# Fitting a minibinder to a Prunus B3 domain

The target was a TF-B3 domain-containing protein from Prunus, possibly just one domain of it: MAQEDDQSKWKVKKELTTLDVVNHFVYLDMKDVEEHILRHWNKDKIIRVRTDSTKIMVKDVDTNTTHAIHFRIYDYKPEANATLEGEWGWDFVTRRGLGAGDQIGIYYEKTGESEFCFSVLKKVAPSSASSIRPLSQTN

The starting design was a minibinder of 67 residues: MRIEIPYTSPKLGLYIFRIEGNRVTNEVRLDDGIYEGRLPVPDDATLEQLLAAVDEIIRRIEAVDAQ

Predicted structure:
């Protein structure tokens, strides 16, 4: 459907939690990562991201800026976790003012110096969701 | 040298920060598992810079706990 083509390119989506906002890392759905990211990489690259924190270049299409962050798959936990980490917390969470409930999208597109595209797909009304003037006094 | 810094958040759970070489990791222990990620530090970070990265996350946690 034509209207969903814009949303359909964001193959890897994540609704952020409070932990995602506090931490310098976020986990992505492993099925989405396998289907829409790992299939683009050769075996050496996949081994690298499963072994060590690996720099990736991500273009924020909303701000038209490119950022270096880190990506790693932690597969020695109960299940594998594909993780954006390193400068992710500064260059995306803090820079974009991301909060719990916001939805982000990432898709693979190798262009120039970037390997991925990022966008904030849904912004929860920030003044009602993350601004607590004075929500705590009613509870 | 390896340094472990535990920190317990009533709202967010048990954190263990680990400094190993010039890397810092942030481990969070939840009911359903253990989750971790690498903190942003320079490749040539001093110990002071590594500790500052931990302190920054702790300050974020404290802000959540205070709400």
């Amino acid at each position: 459907m034509a209207q969903e083509d814009d949303q359909s390119k964001w193959k890897v989506k994540k609704e952020l939690t409070t932990l995602d906002v506090v931490n310098h890392f976020v986990y992505l759905d492993m099925k989405d990562v396998e289907e829409h990211i790992l299939r683009h990489w050769n075996k050496d690259k996949i081994i690298r991201v499963r072994t060590d924190s690996t720099k990736i270049m991500v273009k924020d299409v909303d701000t038209n800026t490119t950022h270096a962050i880190h990506f790693r798959i932690y597969d020695y936990k109960p299940e594998a976790n594909a993780t954006l980490e390193g400068e992710w917390g500064w260059d995306f969470v803090t820079r974009r003012g991301l909060g719990a409930g916001d939805q982000i999208g990432i898709y693979y597109e190798k262009t120039g110096e970037s390997e991925f595209c990022f966008s904030v797909l849904k912004k929860v009304a920030p003044s009602s969701a993350s601004s607590i003037r004075p929500l705590s006094q009613t509870n | 040298m390896r340094i472990e810094i535990p920190y317990t958040s009533p709202k967010l759970g048990l954190y263990i920060f680990r400094i190993e070489g010039n890397r810092v990791t942030n481990e969070v222990r939840l009911d359903d598992g253990i989750y971790e990620g690498r903190l942003p530090v320079p490749d040539d970070a001093t110990l002071e810079q590594l500790l500052a990265a931990v302190d920054e996350i702790i300050r974020r946690i404290e802000a959540v706990d205070a709400q």

The site had two neighboring surfaces. Along the target's strands and loops, the binder's fourth strand made backbone hydrogen bonds with Tyr27, Glu85 and Gly86 and lay against Tyr74 and Tyr76. Nearby, a target helix and loop presented Thr18, Leu19, Val22, Asn23, His24 and Phe25 to the binder's sheet and helix.

Each variant was built on the best design so far, the current lead. All structures and binding effects here are model predictions, and experiments might show something different.

## The binder's helix and third strand

Carrying glutamate 62 to arginine, the binder was predicted to interact far more weakly with the target than the starting design did. Glu62, on the binder's helix, had no lasting contact with the target, and the variant could not be placed reliably. The contacts did not explain why this charge reversal cost so much.

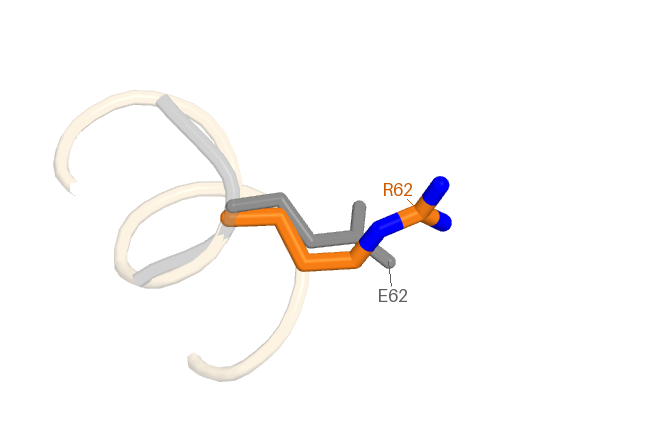
Glutamate 62 to arginine on the earlier pose, with the old side chain gray, the new one orange and no target residue (blue in other close-ups) near enough to draw. Dashes in these pictures mark polar contacts in a single prediction; the text follows the consensus of the predictions, so the two can differ.

Leucine 30 to methionine with glutamate 56 to leucine was expected to lower affinity sharply. Leu30, on the binder's third strand, had rested against target Leu19, while Glu56 on its helix only grazed target His24. No dependable complex emerged. Either a more flexible side chain at 30 or the lost charge at 56 might have been responsible.

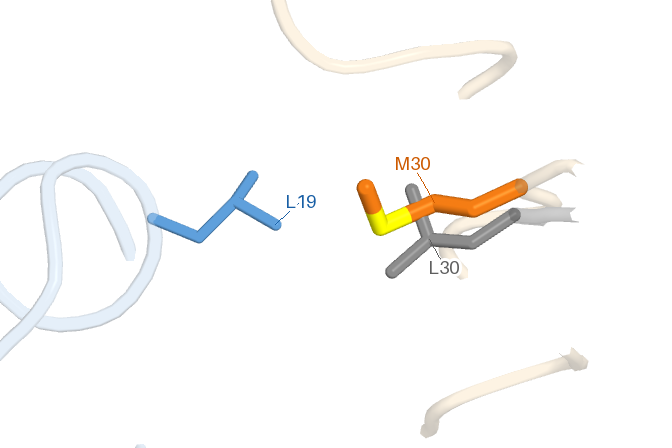
Leucine 30 to methionine, laid onto the earlier pose beside target Leu19.

## The fourth strand and the target's tyrosines

When isoleucine 34 to leucine and glutamate 36 to aspartate were modeled, the complex was greatly destabilized. Both original residues, on the binder's fourth strand, had met target Lys77, Glu36 through a salt bridge. Glu36 had also leaned on target Tyr74 and hydrogen-bonded to Tyr76 and, through the backbone, Tyr27. The shorter aspartate may have fitted poorly, but the variant's position was too uncertain to tell.

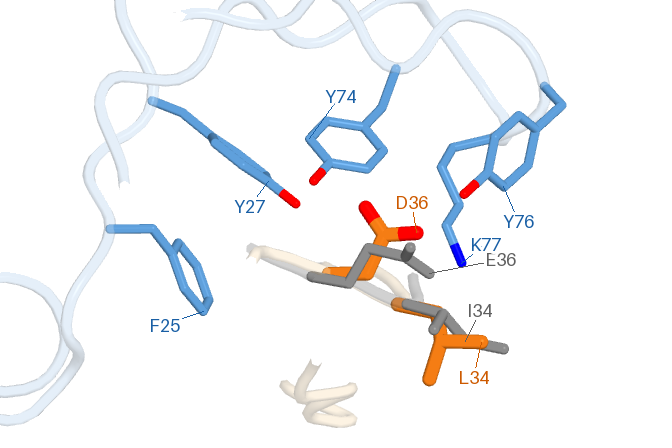
Glutamate 36 to aspartate and isoleucine 34 to leucine on the earlier pose, near target Tyr27, Tyr74, Tyr76 and Lys77.

With proline 6 to tyrosine, glutamate 36 to proline and isoleucine 57 to valine, predicted affinity was higher, and this variant became the current lead. Binder Pro36 gave up the salt bridge but kept the backbone bond to target Tyr27 and nestled against Tyr74 and Tyr76. On the binder, Tyr6 in the first strand made no lasting contact, Val57 brushed target Val22 where Ile57 had met His24, and Arg38 gained packing with target Ser53. Proline rings often sit well against aromatic ones, a plausible benefit here, though no mutation was tested alone.

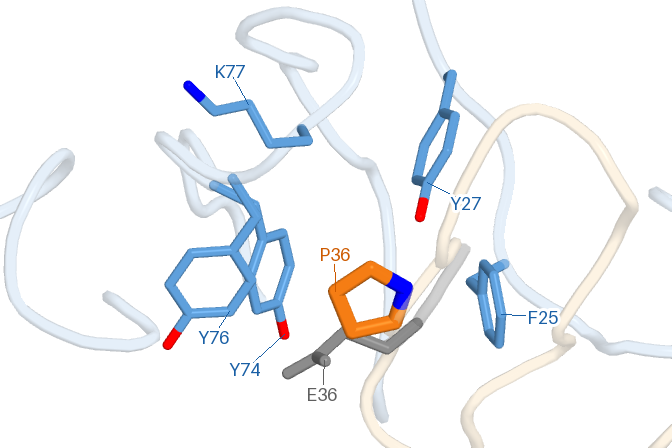
Glutamate 36 to proline among target Phe25, Tyr27, Tyr74, Tyr76 and Lys77.

Carrying proline 36 to aspartate and arginine 38 to glutamine, the binder formed a much weaker predicted interaction than the current lead. Both positions kept their backbone bonds. However, Gln38 lacked the arginine's hydrogen bond to target Ser53 and its packing with Ser53, His70 and Glu85, and binder Arg23 lost its salt bridge to target Asp52. New hydrogen bonds from the binder's helix apparently did not compensate.

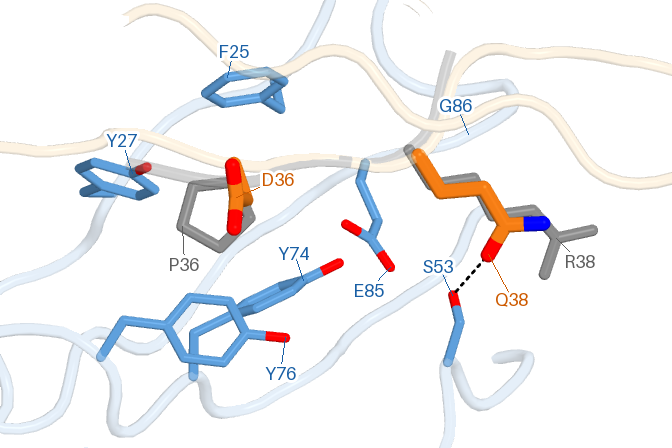
Arginine 38 to glutamine and proline 36 to aspartate, with target Tyr27, Ser53, Tyr74, Tyr76 and Glu85.

Asparagine 26 to glutamate, valine 28 to glutamate and arginine 38 to methionine were together expected to reduce affinity greatly. The binder adopted a different pose. Its Glu26 left target Phe25 for Leu19 and Asn23, its Glu28 reached target Thr17 and Leu19, and its Met38 lay among the target tyrosines that had held Pro36. These new contacts seemed a poor substitute for the original arrangement.

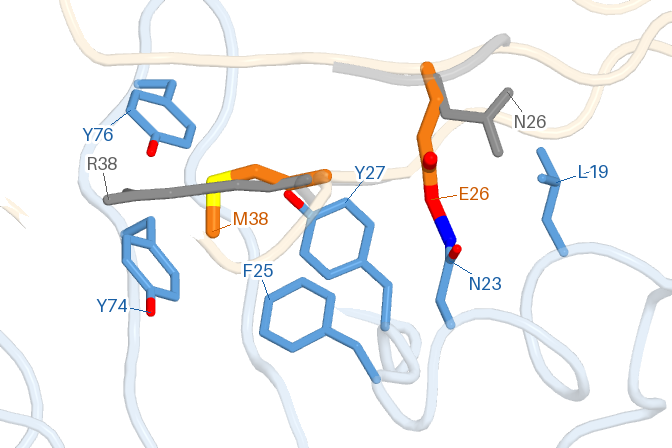
Arginine 38 to methionine and asparagine 26 to glutamate, with the old binder laid onto the new pose near target Leu19, Asn23, Tyr27, Tyr74 and Tyr76.

## The first two strands

When leucine 12 to alanine was modeled, the complex was strongly destabilized. From the binder's second strand, Leu12 had covered Leu19 and Val22 on the target helix, whereas alanine held no contact. As a lone mutation, this suggested that the hydrophobic patch needed a side chain long enough to reach it.

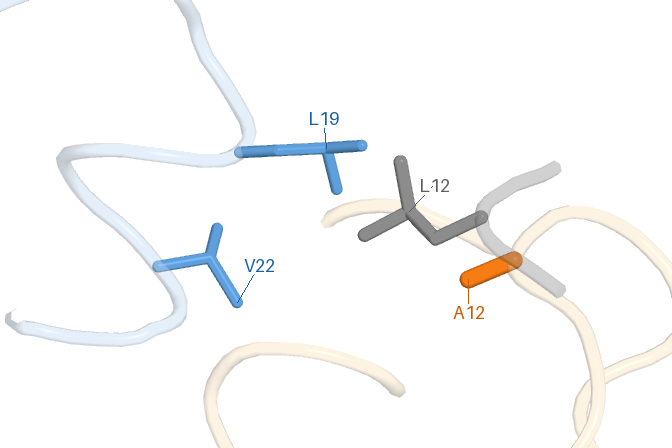
Leucine 12 to alanine opposite target Leu19 and Val22.

The variant with threonine 8 to proline and aspartate 44 to asparagine had higher computed affinity and took over as the current lead. Neither binder position, one in the first strand and one in a loop, held a target contact before or after. Target Leu19 now met binder Val28 and Tyr35 instead of Leu12. Any benefit was presumably indirect, perhaps through the shape of the fold.

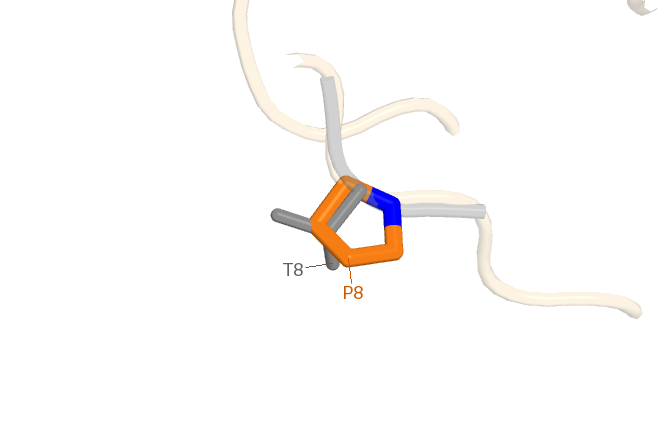
Threonine 8 to proline, with no target residue close enough to draw.

## Across the binder's sheet

Carrying glycine 33 to proline, the binder was predicted to hold the target far more weakly. Either residue only skimmed target Lys77 from the fourth strand, but the pose shifted, and binder Tyr35, Arg38 and Leu39 lost packing with target Leu19, Ser53 and Phe25, respectively. Glycine allows backbone angles that proline cannot adopt, so the mutation may have distorted the strand.

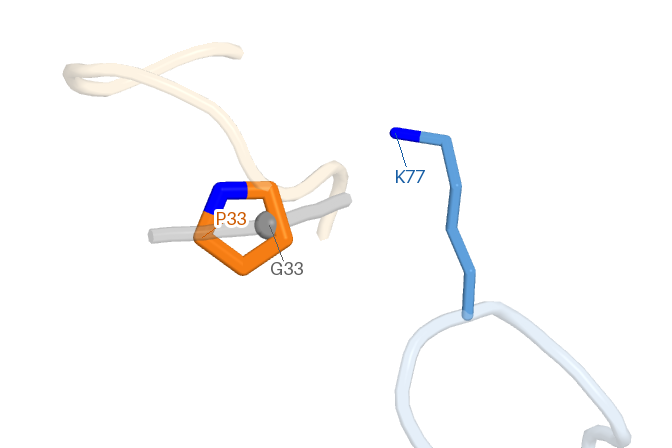
Glycine 33 to proline next to target Lys77.

Proline 36 to serine, glycine 37 to asparagine and leucine 39 to asparagine were expected to cut affinity steeply. In the current lead, Pro36 lay against target Tyr74 and Tyr76, Gly37 lightly touched target Phe25, Tyr74 and Glu85, and Leu39 rested on Phe25. The variant had no trustworthy placement. A run of polar side chains probably suited this aromatic surface poorly.

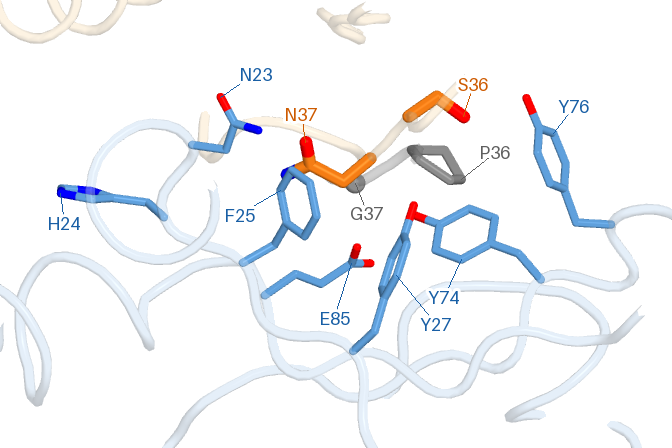
Proline 36 to serine and glycine 37 to asparagine, near target Phe25, Tyr27, Tyr74, Tyr76 and Glu85.

When tyrosine 15 to glutamate and valine 41 to isoleucine were modeled, the complex became far less stable. Tyr15, on the binder's second strand, had both hydrogen-bonded to and pressed against target Asn23, while its loop residue Val41 just reached target Trp90. The new arrangement was uncertain. Swapping a ring for a charge was the larger chemical change, making it the likelier, though unproven, cause.

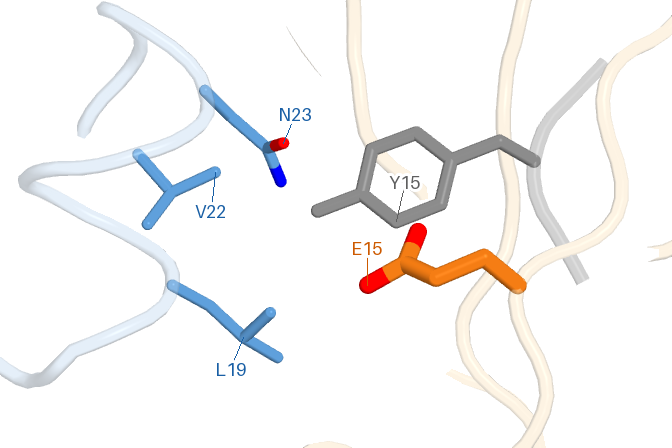
Tyrosine 15 to glutamate beside target Leu19, Val22 and Asn23.

With arginine 38 to proline, proline 40 to threonine and arginine 60 to phenylalanine, predicted affinity fell far below that of the current lead. Binder Arg38 had made backbone bonds to target Glu85 and Gly86, Pro40 had sat on target Gly86 and Trp90, and Arg60 had hydrogen-bonded to target His24 and the Val22 backbone. No reliable pose remained. Proline has no backbone NH and phenylalanine no side-chain donor, so both surfaces may have suffered.

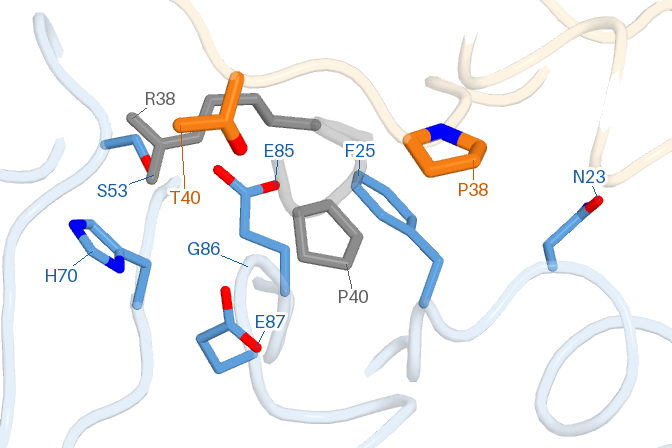
Arginine 38 to proline and proline 40 to threonine, near target Ser53, His70, Glu85, Gly86 and Glu87.

Carrying arginine 23 to methionine, the binder made a far weaker modeled interaction. Arg23, on its third strand, had formed a salt bridge with target Asp52 despite the like charge of target Arg72 nearby. Methionine found no steady partner, and binder Tyr35 and Arg38 also lost contacts. The charge pair seemed to be worth more than any repulsion it brought.

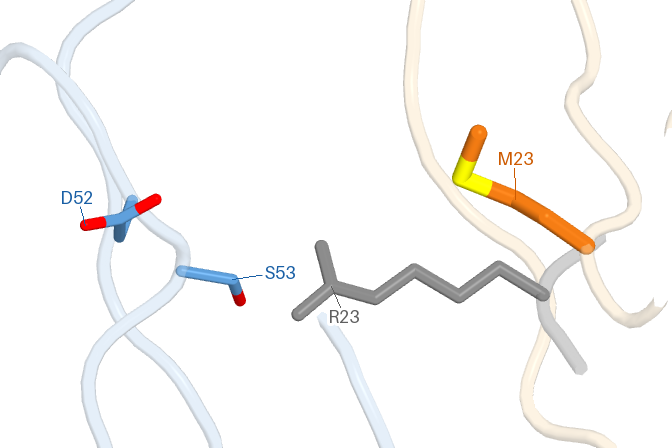
Arginine 23 to methionine with target Asp52 and Ser53.

## The hairpin between the third and fourth strands

Leucine 12 to valine, leucine 30 to threonine and glycine 33 to tyrosine were expected to lower affinity by a wide margin. Binder Tyr33 gained a footing on target Pro78, but Val12 no longer rested on target Val22, and Thr30 lost a light touch on target Leu19. Binder Tyr15 and Arg60 also loosened their hold on that helix. The losses there plausibly outweighed the gain at the rim.

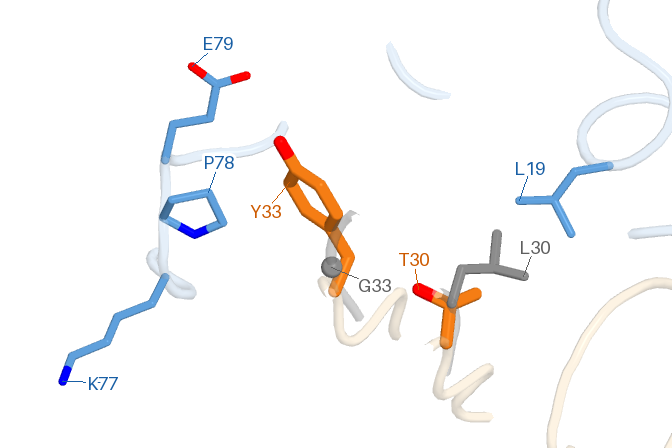
Glycine 33 to tyrosine and leucine 30 to threonine, with target Leu19, Lys77, Pro78 and Glu79.

When leucine 30 to alanine, aspartate 32 to tryptophan and arginine 38 to lysine were modeled, the complex was severely destabilized. Binder Leu30 had only grazed target Leu19, and Asp32 in the hairpin loop had no regular partner, whereas Arg38 engaged target Ser53, Glu85 and Gly86. The variant could not be positioned with confidence. Lysine keeps the charge but lacks arginine's flat guanidinium group, which may have mattered, as may either accompanying mutation.

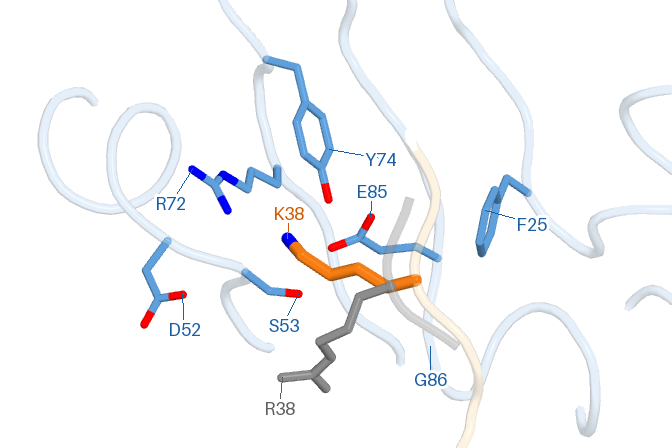
Arginine 38 to lysine on the earlier pose, near target Asp52, Ser53, Arg72, Glu85 and Gly86.

The asparagine 26 to alanine variant had higher predicted affinity and became the current lead. Both side chains lay against target Phe25 from the third strand. Binder Leu12 regained target Leu19 as Val28 and Tyr35 released it, and binder Arg38 recovered its hydrogen bond to target Ser53. A small nonpolar group probably suited the phenyl ring better than an amide, which is costly to shield from water.

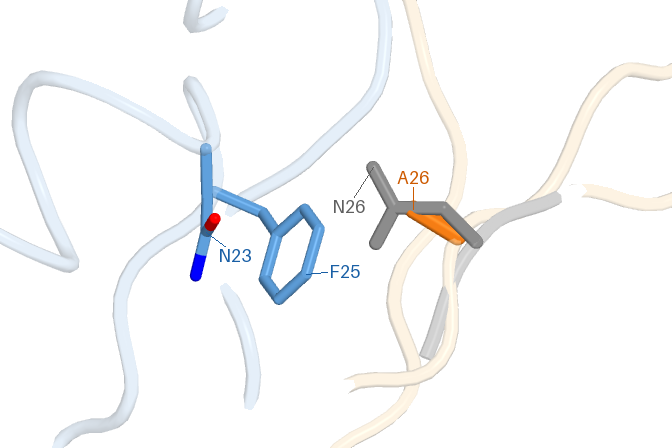
Asparagine 26 to alanine beside target Asn23 and Phe25.

Carrying glutamate 27 to lysine, the binder formed a predicted interaction that roughly matched the current lead's, and the mutation was not kept. Glu27 had only brushed target Tyr76, while Lys27 lay along it and made a hydrogen bond. The cost of ordering a flexible lysine may have offset the added contact.

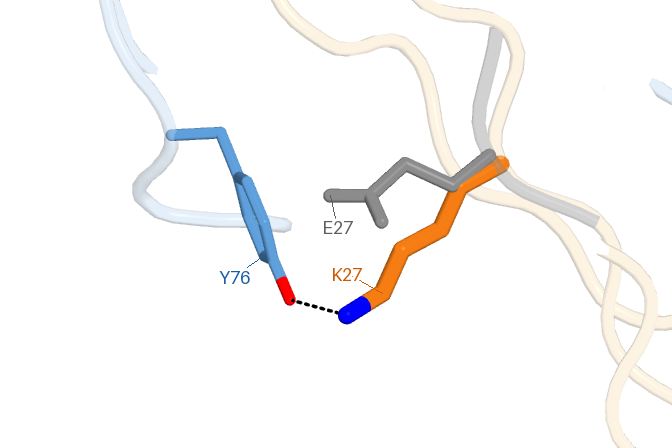
Glutamate 27 to lysine next to target Tyr76.

## From target Phe25 to Trp90

Leucine 30 to alanine, glycine 37 to serine and valine 57 to isoleucine were expected to weaken binding greatly. Binder positions 30 and 57 remained in only light contact with the target helix. Ser37 now pressed on target Phe25, while binder Ala26 lost that ring and Arg23 lost its salt bridge to target Asp52. Even a small side chain at 37 may have crowded the interface, although it was not tested separately.

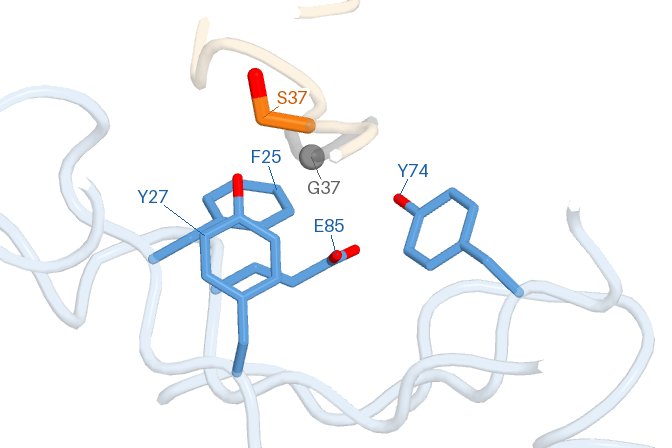
Glycine 37 to serine among target Phe25, Tyr27, Tyr74 and Glu85.

With tyrosine 35 to phenylalanine and proline 40 to isoleucine, computed affinity was much lower than that of the current lead. Binder Phe35 stayed on target Tyr27 and added a backbone bond to it, but Ile40 traded target Trp90 for Glu87. Binder Arg38 formed a salt bridge with target Asp52, giving up its Ser53 hydrogen bond and its packing with His70 and Glu85. Pro40 may have helped hold this end of the strand in place.

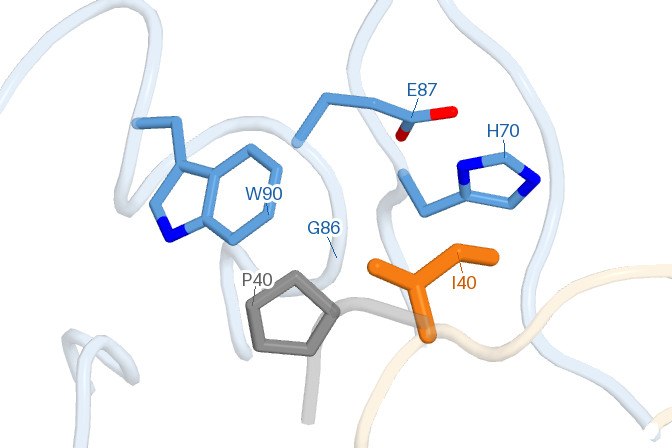
Proline 40 to isoleucine with target His70, Gly86, Glu87 and Trp90.

## The whole interface

The best design overall was the asparagine 26 to alanine variant, which also carried Tyr6, Pro8, Pro36, Asn44 and Val57. It was predicted to bind far better than the starting design, with a confidently modeled interface.

Its sequence was: MRIEIYYPSPKLGLYIFRIEGNRVTAEVRLDDGIYPGRLPVPDNATLEQLLAAVDEVIRRIEAVDAQ

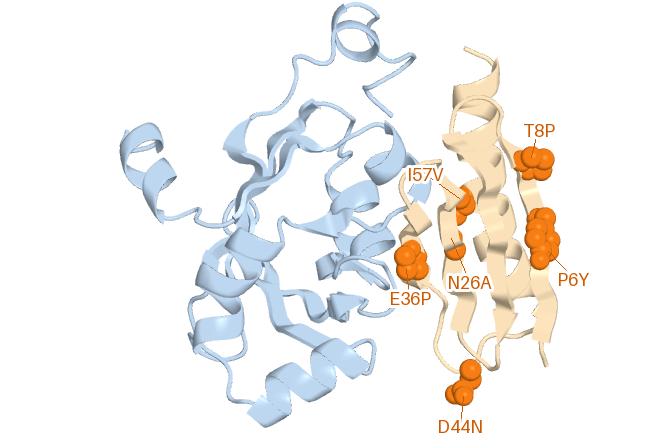
The final complex, with the target pale blue, the binder pale orange and side chains that differ from the start as orange spheres.

Along the target's strands, the predictions favored a binder strand that kept its backbone bonds to target Tyr27, Glu85 and Gly86. The preferred set had proline at 36 against target Tyr74 and Tyr76, glycine at 37, arginine at 38 across target Ser53, His70 and Glu85, leucine at 39 on target Phe25 and proline at 40 on target Trp90. These preferences came from combined mutations, so each is tentative, as are those for binder Tyr15 on target Asn23 and binder Arg60 on target Val22 and His24.

Single mutations gave firmer guidance. The predictions favored a sizable hydrophobic side chain at binder position 12 for target Leu19 and Val22, arginine at 23 for target Asp52 and a small nonpolar residue at 26 for target Phe25.

They disfavored proline at binder position 33 and arginine at 62, although the original residues made little or no target contact. They also went against combinations that put small polar residues at 36 or 37 or replaced Arg38, even when new contacts appeared elsewhere.